User: How does an antibody grip a site where charged and polar side chains on helices lie beside a partly nonpolar loop? The target is the bacterial FAD assembly factor SdhE, and the binder is an antibody Fv.

Target sequence: MQVRLADYPQLRKICWNRRADALLDGAEALALYERNWRHVEPEALDGAERRLIQQLADLYGGGVLNV

Starting design: VH: QVELVQSGAEVKKPGESLKISCKGSGYEFGSYSYGWVRQAPGKGLEWMGEINLPLGLTEYSPSFQGQVTISADKSISTAYLQWSSLKASDTAMYYCARLMSSLFVPEYWGQGTLVTVSS VL: DIALTQPASVSGSPGQSITISCTGTSSDVGRLDSVSWYQQHPGKAPKLMIYEVSNRSSGVSNRFSGSKSGNTASLTISGLQAEDEADYYCSSYDDKTNKLVFGGGTKLTVL

The predicted pose of the binder on its target:
């Protein structure tokens, strides 16, 4: 699946060095969340981003978020 | 065979504490969110809140914020709902539910735990 | 606060179709892309029938269908049967507040 950075505030924040209109592959997006989880504010995730992260874990992480 | 089994019925007095449980089996417990739903006698369903285990987050409906505690123990595949001081108005059926992982929709439900609080 | 309004009761005869409405009280809820429907028989736990407006849960008869128009989601039951007599609840998840909400419930009577 493809992930638009502009739609996801926390992902956009951890990808500060990319264009706001960038599209990520889902596996890459999951890796970025997992690699940079210390910079994510979990309590500030909106519902759309929470659903995205869970969907990525299901599709690419075997249902597990490695953080 | 996803299954949620809740603890047995409780008869309590006002002011007593209570912790009821919801044990999941047949799947990876820690990969899901679990919600709690109250149904007072003859009344509708009320969402109380949820625990999101993958993200480590707990959310409460405004009516229940500060009134109950939602928690879980992944090592025994169990979610909990607890009160520090029960009221007669807490008399209700309480359901747990496992939420669909990416949609957060209650999909699998426990059998319910009847809690009766009377003086 | 998001609220979901359902009629208190609906009725129909065996073989007929009936529709139960679920109306959001906020413009943000009017999109209702996450609406689910639950059936509850007396003394039983709720059963998920429909999720994401129109998707049937596994094992649910195709007599149950969901739709939405504007600020209202609808559950339609065709070929009404006595076993369909139950309480029906809609629910929605609010992405902004991370909260799930149930409608007030609708008692379906099969006459």
């Amino acid at each position: 699946m493809q992930v638009r950075l502009a739609d996801y505030p926390q992902l956009r924040k951890i990808c500060w060095n990319r264009r706001a209109d960038a599209l990520l592959d889902g596996a890459e997006a999951l890796a970025l969340y997992e690699r940079n989880w210390r910079h994510v504010e979990p309590e500030a995730l909106d519902g759309a981003e929470r659903r995205l992260i869970q969907q990525l874990a299901d599709l690419y992480g075997g249902g597990v978020l490695n953080v | 065979q996803v299954e949620l089994v809740q603890s047995g019925a409780e008869v309590k007095k006002p002011g007593e504490s209570l912790k009821i449980s919801c044990k999941g089996s047949g799947y990876e417990f820690g990969s899901y969110s679990y919600g709690w739903v109250r149904q007072a006698p003859g009344k509708g369903l009320e969402w109380m809140g949820e625990i999101n285990l993958p993200l480590g987050l707990t959310e409460y409906s405004p009516s229940f914020q500060g009134q109950v505690t939602i928690s879980a123990d992944k090592s025994i595949s169990t979610a909990y709902l607890q009160w520090s001081s029960l009221k007669a108005s807490d008399t209700a059926m309480y359901y747990c539910a496992r939420l669909m992982s990416s949609l957060f929709v209650p999909e699998y439900w426990g059998q319910g735990t009847l809690v009766t609080v009377s003086s | 606060d998001i609220a979901l309004t359902q009629p208190a009761s609906v009725s129909g005869s065996p073989g007929q179709s009936i529709t139960i409405s679920c109306t959001g009280t906020s413009s943000d809820v009017g999109r209702l892309d996450s609406v689910s429907w639950y059936q509850q028989h007396p003394g039983k736990a709720p059963k998920l029938m429909i999720y994401e407006v129109s998707n049937r849960s596994s094992g649910v008869s195709n007599r149950f269908s969901g739709s939405k128009s504007g600020n209202t989601a609808s559950l339609t039951i065709s070929g009404l049967q006595a076993e369909d007599e139950a309480d029906y609840y809609c629910s929605s998840y609010d992405d902004k507040t991370n909260k799930l909400v149930f409608g007030g419930g609708t008692k379906l009577t099969v006459l």

Model: It has to cover nonpolar surface, including the carbon stems of arginine and glutamine, while leaving polar tips a partner or access to water. The structures and binding effects here are a prediction model's presumably sensible estimates, and none is measured. Numbering runs sequentially along each chain. Binder residues are marked heavy or light, and all others belong to SdhE.

User: What does heavy L55→V + light Y93→R do to the starting design?

Model: Predicted affinity is far lower. Heavy L55 in CDR-H2 rests against W37 and R50, while light Y93 in CDR-L3 only grazes G47 and R51. The variant has no reliable pose, so its contacts are unknown. Valine may be too short to replace leucine, but this pair alone cannot assign blame.

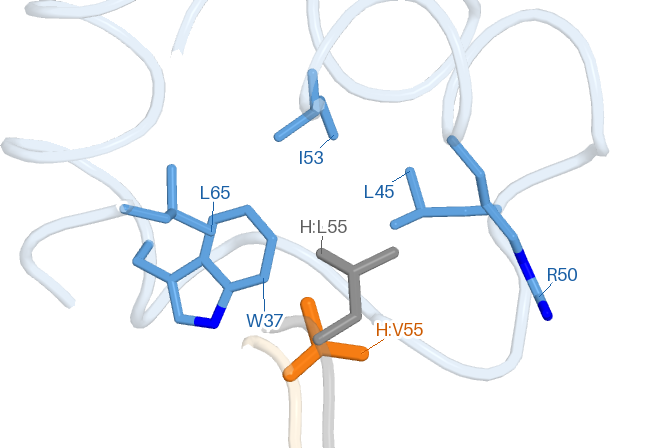
Heavy L55→V, overlaid on the earlier pose near W37, L45, R50, I53 and L65, with the old side chain gray, the new one orange and target residues blue. In every panel, a dashed line is a polar contact in that particular model; the text counts only contacts that most of the models share.

User: How about light N98→F?

Model: It is a poorer predicted binder than the start. Light N98 hydrogen-bonds to the backbone of L45 and G47 and lies against R50. A phenylalanine side chain cannot make those bonds, which may be why the variant cannot be placed with confidence.

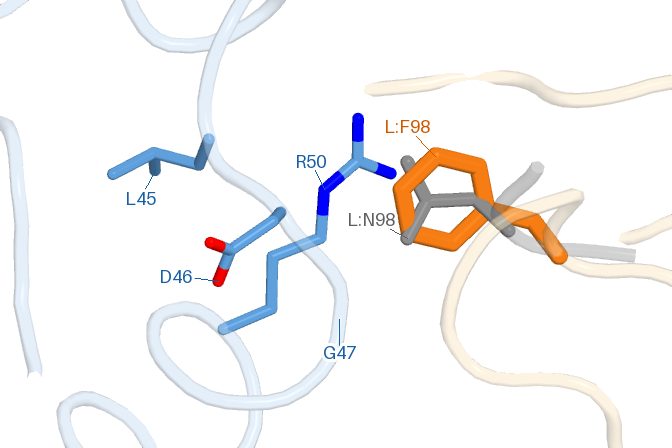
Light N98→F beside L45, D46, G47 and R50.

User: And light Y93→R by itself?

Model: Predicted affinity is about unchanged, so the start remains the running best. The tyrosine's glancing contact gives way to an arginine with no steady partner, and nearby contacts with L45, G47 and R50 drop away. This points to heavy L55→V as the likely cause of the earlier pair's loss.

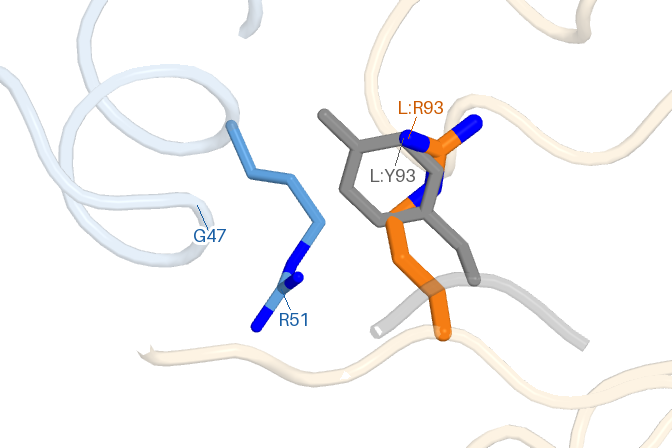
Light Y93→R with G47 and R51.

User: What happens with light N98→E?

Model: The calculation strongly disfavors it, and no dependable pose emerges. Asparagine's amide can donate hydrogen bonds to the backbone around L45 and G47. Glutamate cannot, and it would plausibly press a negative charge against carbonyl oxygens.

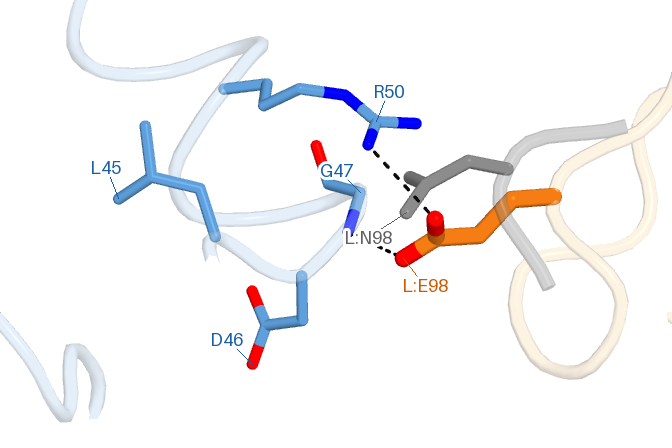
Light N98→E near L45, D46, G47 and R50.

User: What about heavy L57→S + heavy S101→Y?

Model: The modelled interaction gets much weaker. Heavy L57 covers P42, E43 and R50, and heavy S101 in CDR-H3 hydrogen-bonds to D58. Shrinking the former may uncover the patch, and enlarging the latter may crowd D58, but the new pose is uncertain and the effects cannot be separated.

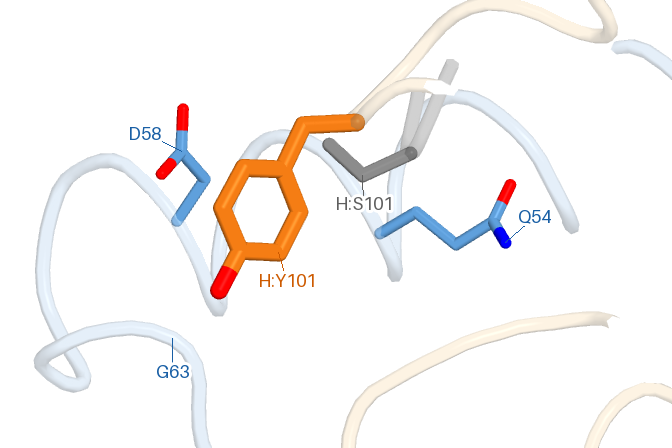
Heavy S101→Y with Q54, D58 and G63.

User: How does heavy S31→N fare?

Model: The calculation has no real preference, and serine stays. Heavy S31 in CDR-H1 hydrogen-bonds to the backbone of G63, whereas asparagine simply lies against that glycine, apparently an even trade.

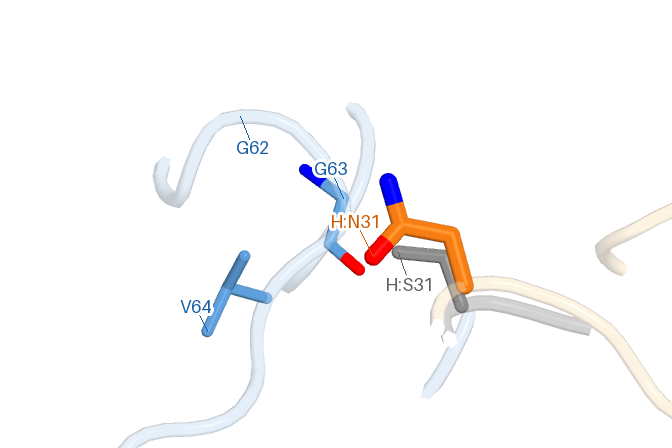
Heavy S31→N beside G62, G63 and V64.

User: And heavy L57→Y?

Model: Predicted affinity is far higher, making this the running best. Tyrosine meets P42, E43 and R50 just as leucine does, but its broad ring probably covers the proline and the side-chain stems more fully. Elsewhere, heavy N52 gains a hydrogen bond to Q54, heavy L55 reaches I53, and heavy S31 settles against G63.

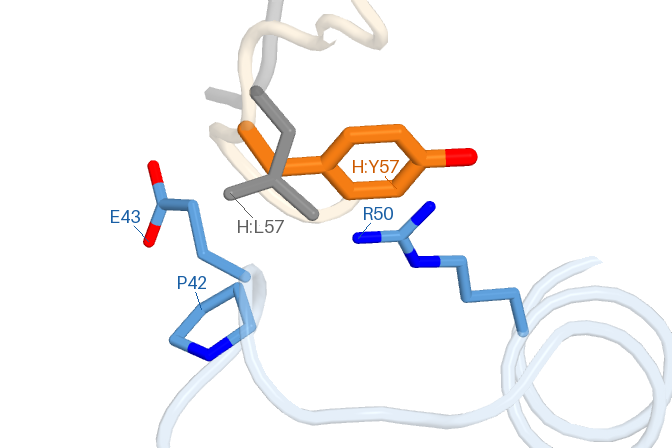
Heavy L57→Y with P42, E43 and R50.

User: On that background, what does heavy P54→L + light Y93→R do?

Model: The pair is favored by the calculation, and both substitutions carry forward. Heavy P54 touches Q54, while leucine also reaches the nonpolar loop residues V64 and L65. Light Y93 now only brushes R50, and arginine finds no lasting contact. Heavy S31 loses its packing against G63, and heavy L55 leaves W37 and L65. Since light Y93→R alone is neutral in the starting design, the leucine is the likelier contributor.

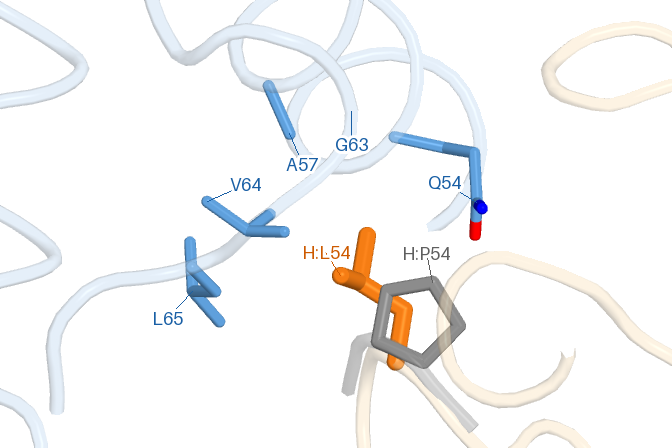
Heavy P54→L among Q54, A57, G63, V64 and L65.

User: What about heavy S31→N + heavy Y57→L?

Model: This is a poorer predicted binder than the running best. Back as leucine, heavy position 57 keeps P42 and E43 but loses R50, and heavy N31 again swaps the G63 hydrogen bond for packing. Heavy N52 lets go of Q54, although heavy L54 and heavy L55 gain nonpolar contacts. The single substitutions suggest that the missing tyrosine is responsible.

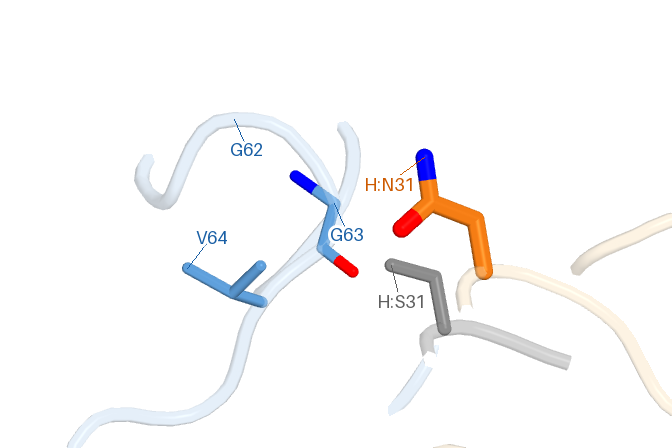
Heavy S31→N near G62, G63 and V64.

User: How does light D95→W compare?

Model: The modelled interaction holds about level, and the substitution is not kept. Light D95 makes a salt bridge with R51 and a backbone-to-backbone hydrogen bond with G47, while tryptophan holds no steady contact. Heavy L54 picks up A57. The salt bridge seems dispensable, perhaps because water competes for both charges.

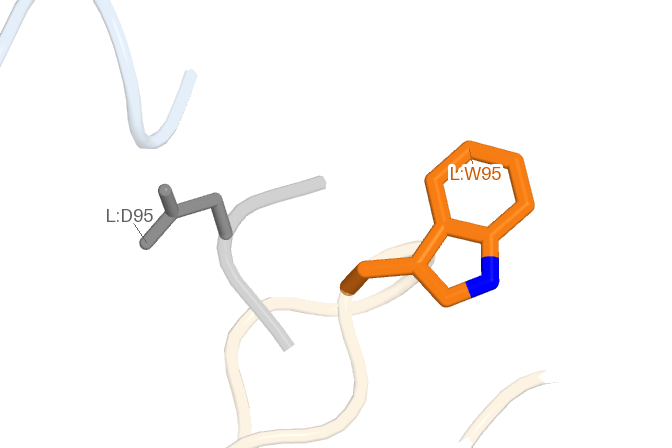
Light D95→W, with the old binder overlaid on the new pose and no target residue close enough to draw.

User: And heavy L54→W + heavy E59→D?

Model: Predicted affinity is much lower. Heavy L54 fits against Q54, V64 and L65, and heavy E59 forms a salt bridge with R50. Tryptophan may be too bulky, or aspartate too short, but there is no trustworthy pose to show which.

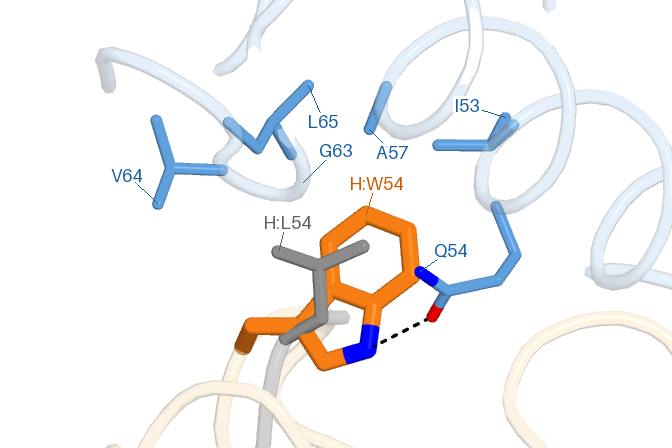
Heavy L54→W with I53, Q54, A57, G63, V64 and L65.

User: What comes of heavy Y32→H + heavy S102→G?

Model: It is strongly disfavored by the calculation. Neither residue at heavy position 32 steadily touches SdhE. Heavy S102 lies against Q54 and Q55, whereas glycine makes a backbone hydrogen bond to R51, and the bond from heavy N52 to Q54 disappears. Glycine may loosen CDR-H3, or the tyrosine may support the loops from within.

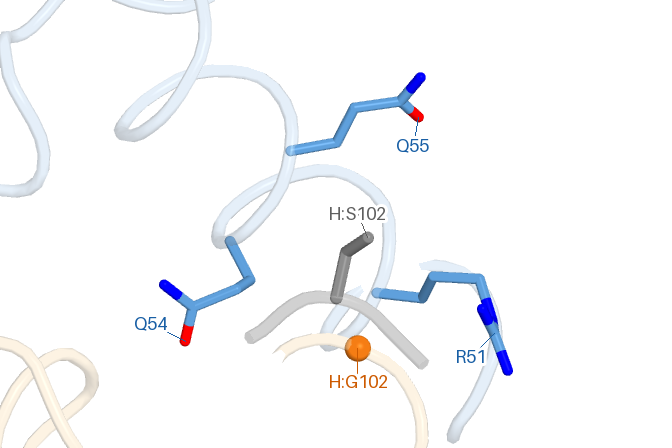
Heavy S102→G beside R51, Q54 and Q55.

User: What about heavy S31→E + heavy N52→S?

Model: The modelled interaction gets weaker. Heavy E31 keeps the backbone bond to Q54 but only rests on G63 instead of bonding to it. Heavy S52, probably too short, loses asparagine's hydrogen bond to Q54, and heavy S102 also slips off that glutamine. Either substitution could contribute.

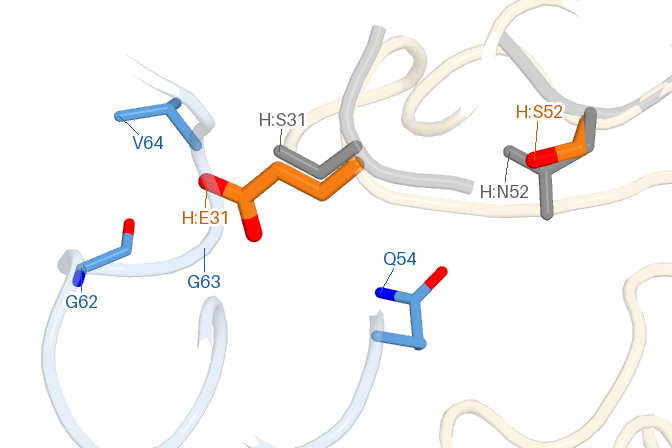
Heavy S31→E + heavy N52→S with Q54, G62, G63 and V64.

User: How about heavy S102→K + light D95→N?

Model: That is a far poorer predicted binder. Lysine gives up serine's contacts with Q54 and Q55 and merely grazes R51, while light N95 loses aspartate's links to G47 and R51. Heavy N52 again releases Q54. Adding a positive charge near R51 while removing a negative one may be the trouble.

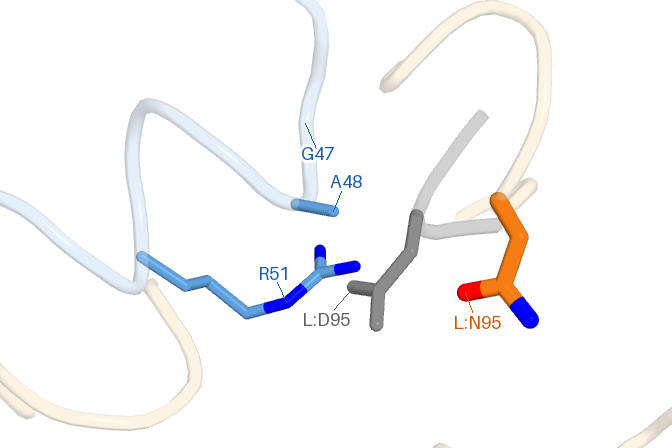
Light D95→N near G47, A48 and R51.

User: And heavy S31→T + heavy S102→W?

Model: Predicted affinity stays roughly the same, and neither is carried forward. Threonine keeps the backbone bond to Q54 but loses the bond to G63. Tryptophan retains Q54 and Q55 and adds R51, and the backbone of heavy T58 bonds to E43. There seems to be room for a large ring, though gains and losses may cancel.

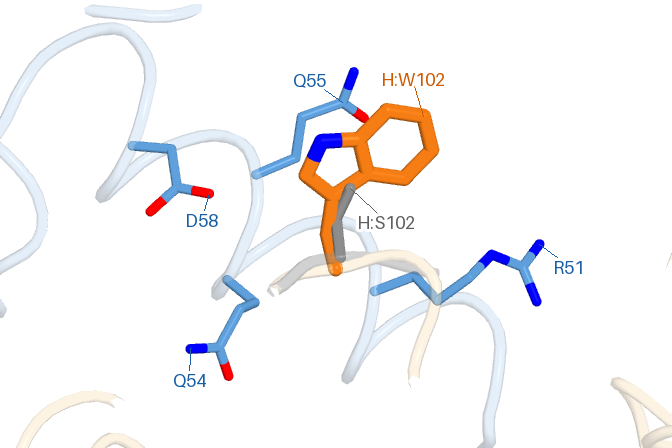
Heavy S102→W with R51, Q54, Q55 and D58.

User: What does light N98→F do in the running best?

Model: Here the modelled interaction gets stronger, and the variant becomes the running best. In this background light N98 only skims R50, without the hydrogen bonds it makes in the start. Phenylalanine lies against G47 and R50. The reversal plausibly arises because the ring now adds contact without sacrificing any bonds.

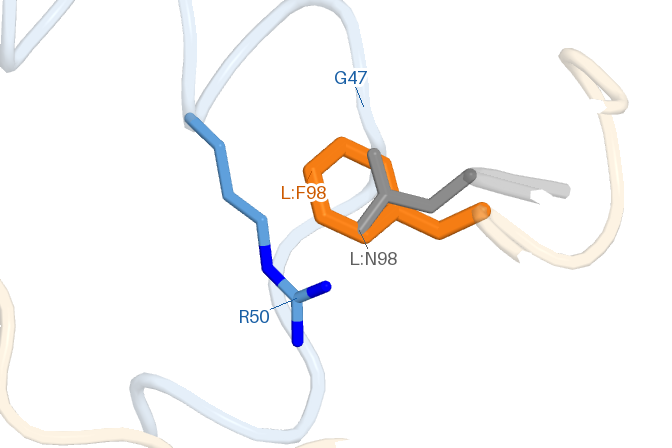
Light N98→F beside G47 and R50.

User: How does heavy L55→F fare?

Model: The calculation disfavors it by a wide margin. Leucine touches R50 and I53, and phenylalanine adds W37, L45, Q54 and L65. Heavy S101 gains a bond to Q54, but heavy E59 comes near the like-charged E43. That repulsion or crowding may matter, since the added contacts do not explain the loss.

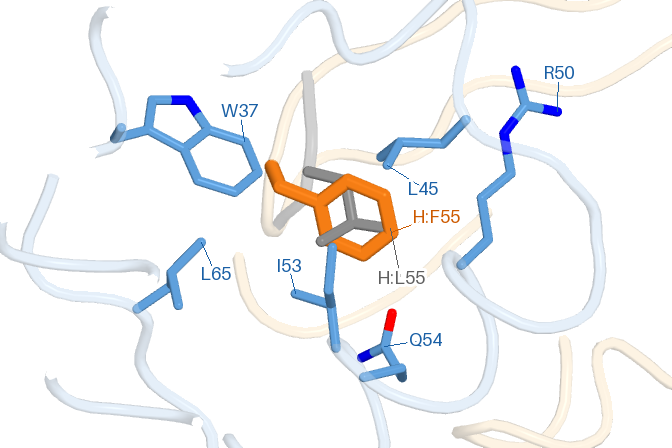
Heavy L55→F among W37, L45, R50, I53, Q54 and L65.

User: What about heavy L54→W alone?

Model: Predicted affinity is far lower. Leucine's fit against Q54, V64 and L65 gives way to an uncertain pose, suggesting that an indole is too large here. This substitution could account for the loss in its pairing with heavy E59→D, whose own effect remains unknown.

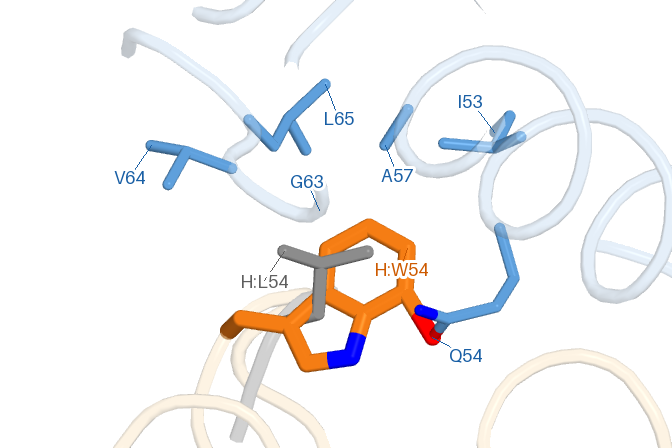
Heavy L54→W near I53, Q54, A57, G63, V64 and L65.

User: Which design is best overall?

Model: The one with heavy P54→L + heavy L57→Y + light Y93→R + light N98→F. It is a far better predicted binder than the start, with a confidently modelled interface.

Final design: VH: QVELVQSGAEVKKPGESLKISCKGSGYEFGSYSYGWVRQAPGKGLEWMGEINLLLGYTEYSPSFQGQVTISADKSISTAYLQWSSLKASDTAMYYCARLMSSLFVPEYWGQGTLVTVSS VL: DIALTQPASVSGSPGQSITISCTGTSSDVGRLDSVSWYQQHPGKAPKLMIYEVSNRSSGVSNRFSGSKSGNTASLTISGLQAEDEADYYCSSRDDKTFKLVFGGGTKLTVL

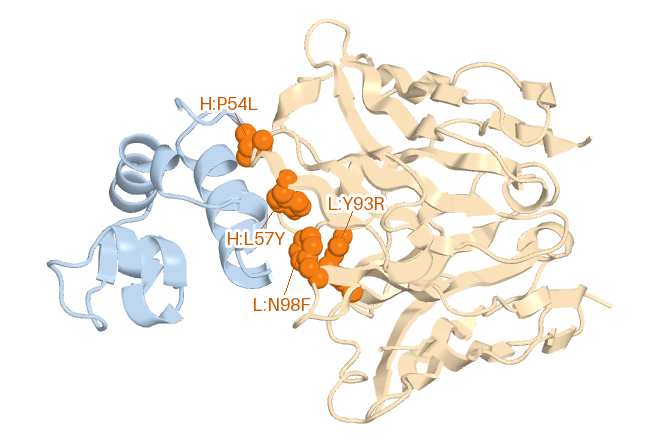
The whole final complex, with SdhE pale blue, the binder pale orange and side chains that differ from the start as orange spheres.

User: So what does this target want from a binder?

Model: The predictions favor an interface built around R50 and Q54, with CDR-H2 carrying much of it. Around R50, they prefer tyrosine at heavy position 57, which also covers P42 and E43, alongside the heavy E59 salt bridge and the ring of heavy F104. Phenylalanine at light position 98 is favored only in the background where asparagine has already lost its hydrogen bonds.

Heavy positions 54 and 55 suit medium-sized nonpolar side chains, with leucines reaching V64, L65 and I53. Small polar residues complete the modelled site: heavy S31 and heavy N52 bond to Q54, heavy S102 rests on it, and heavy S101 bonds to D58. Light positions 93 and 95 appear more forgiving.

The predictions argue against tryptophan at heavy position 54, phenylalanine and probably valine at heavy position 55, and glutamate at light position 98. Glycine and lysine at heavy position 102 are suspect, though seen only in pairs. Overall, they favor aromatic rings flanking R50 and nothing bulkier than leucine beside I53 and L65.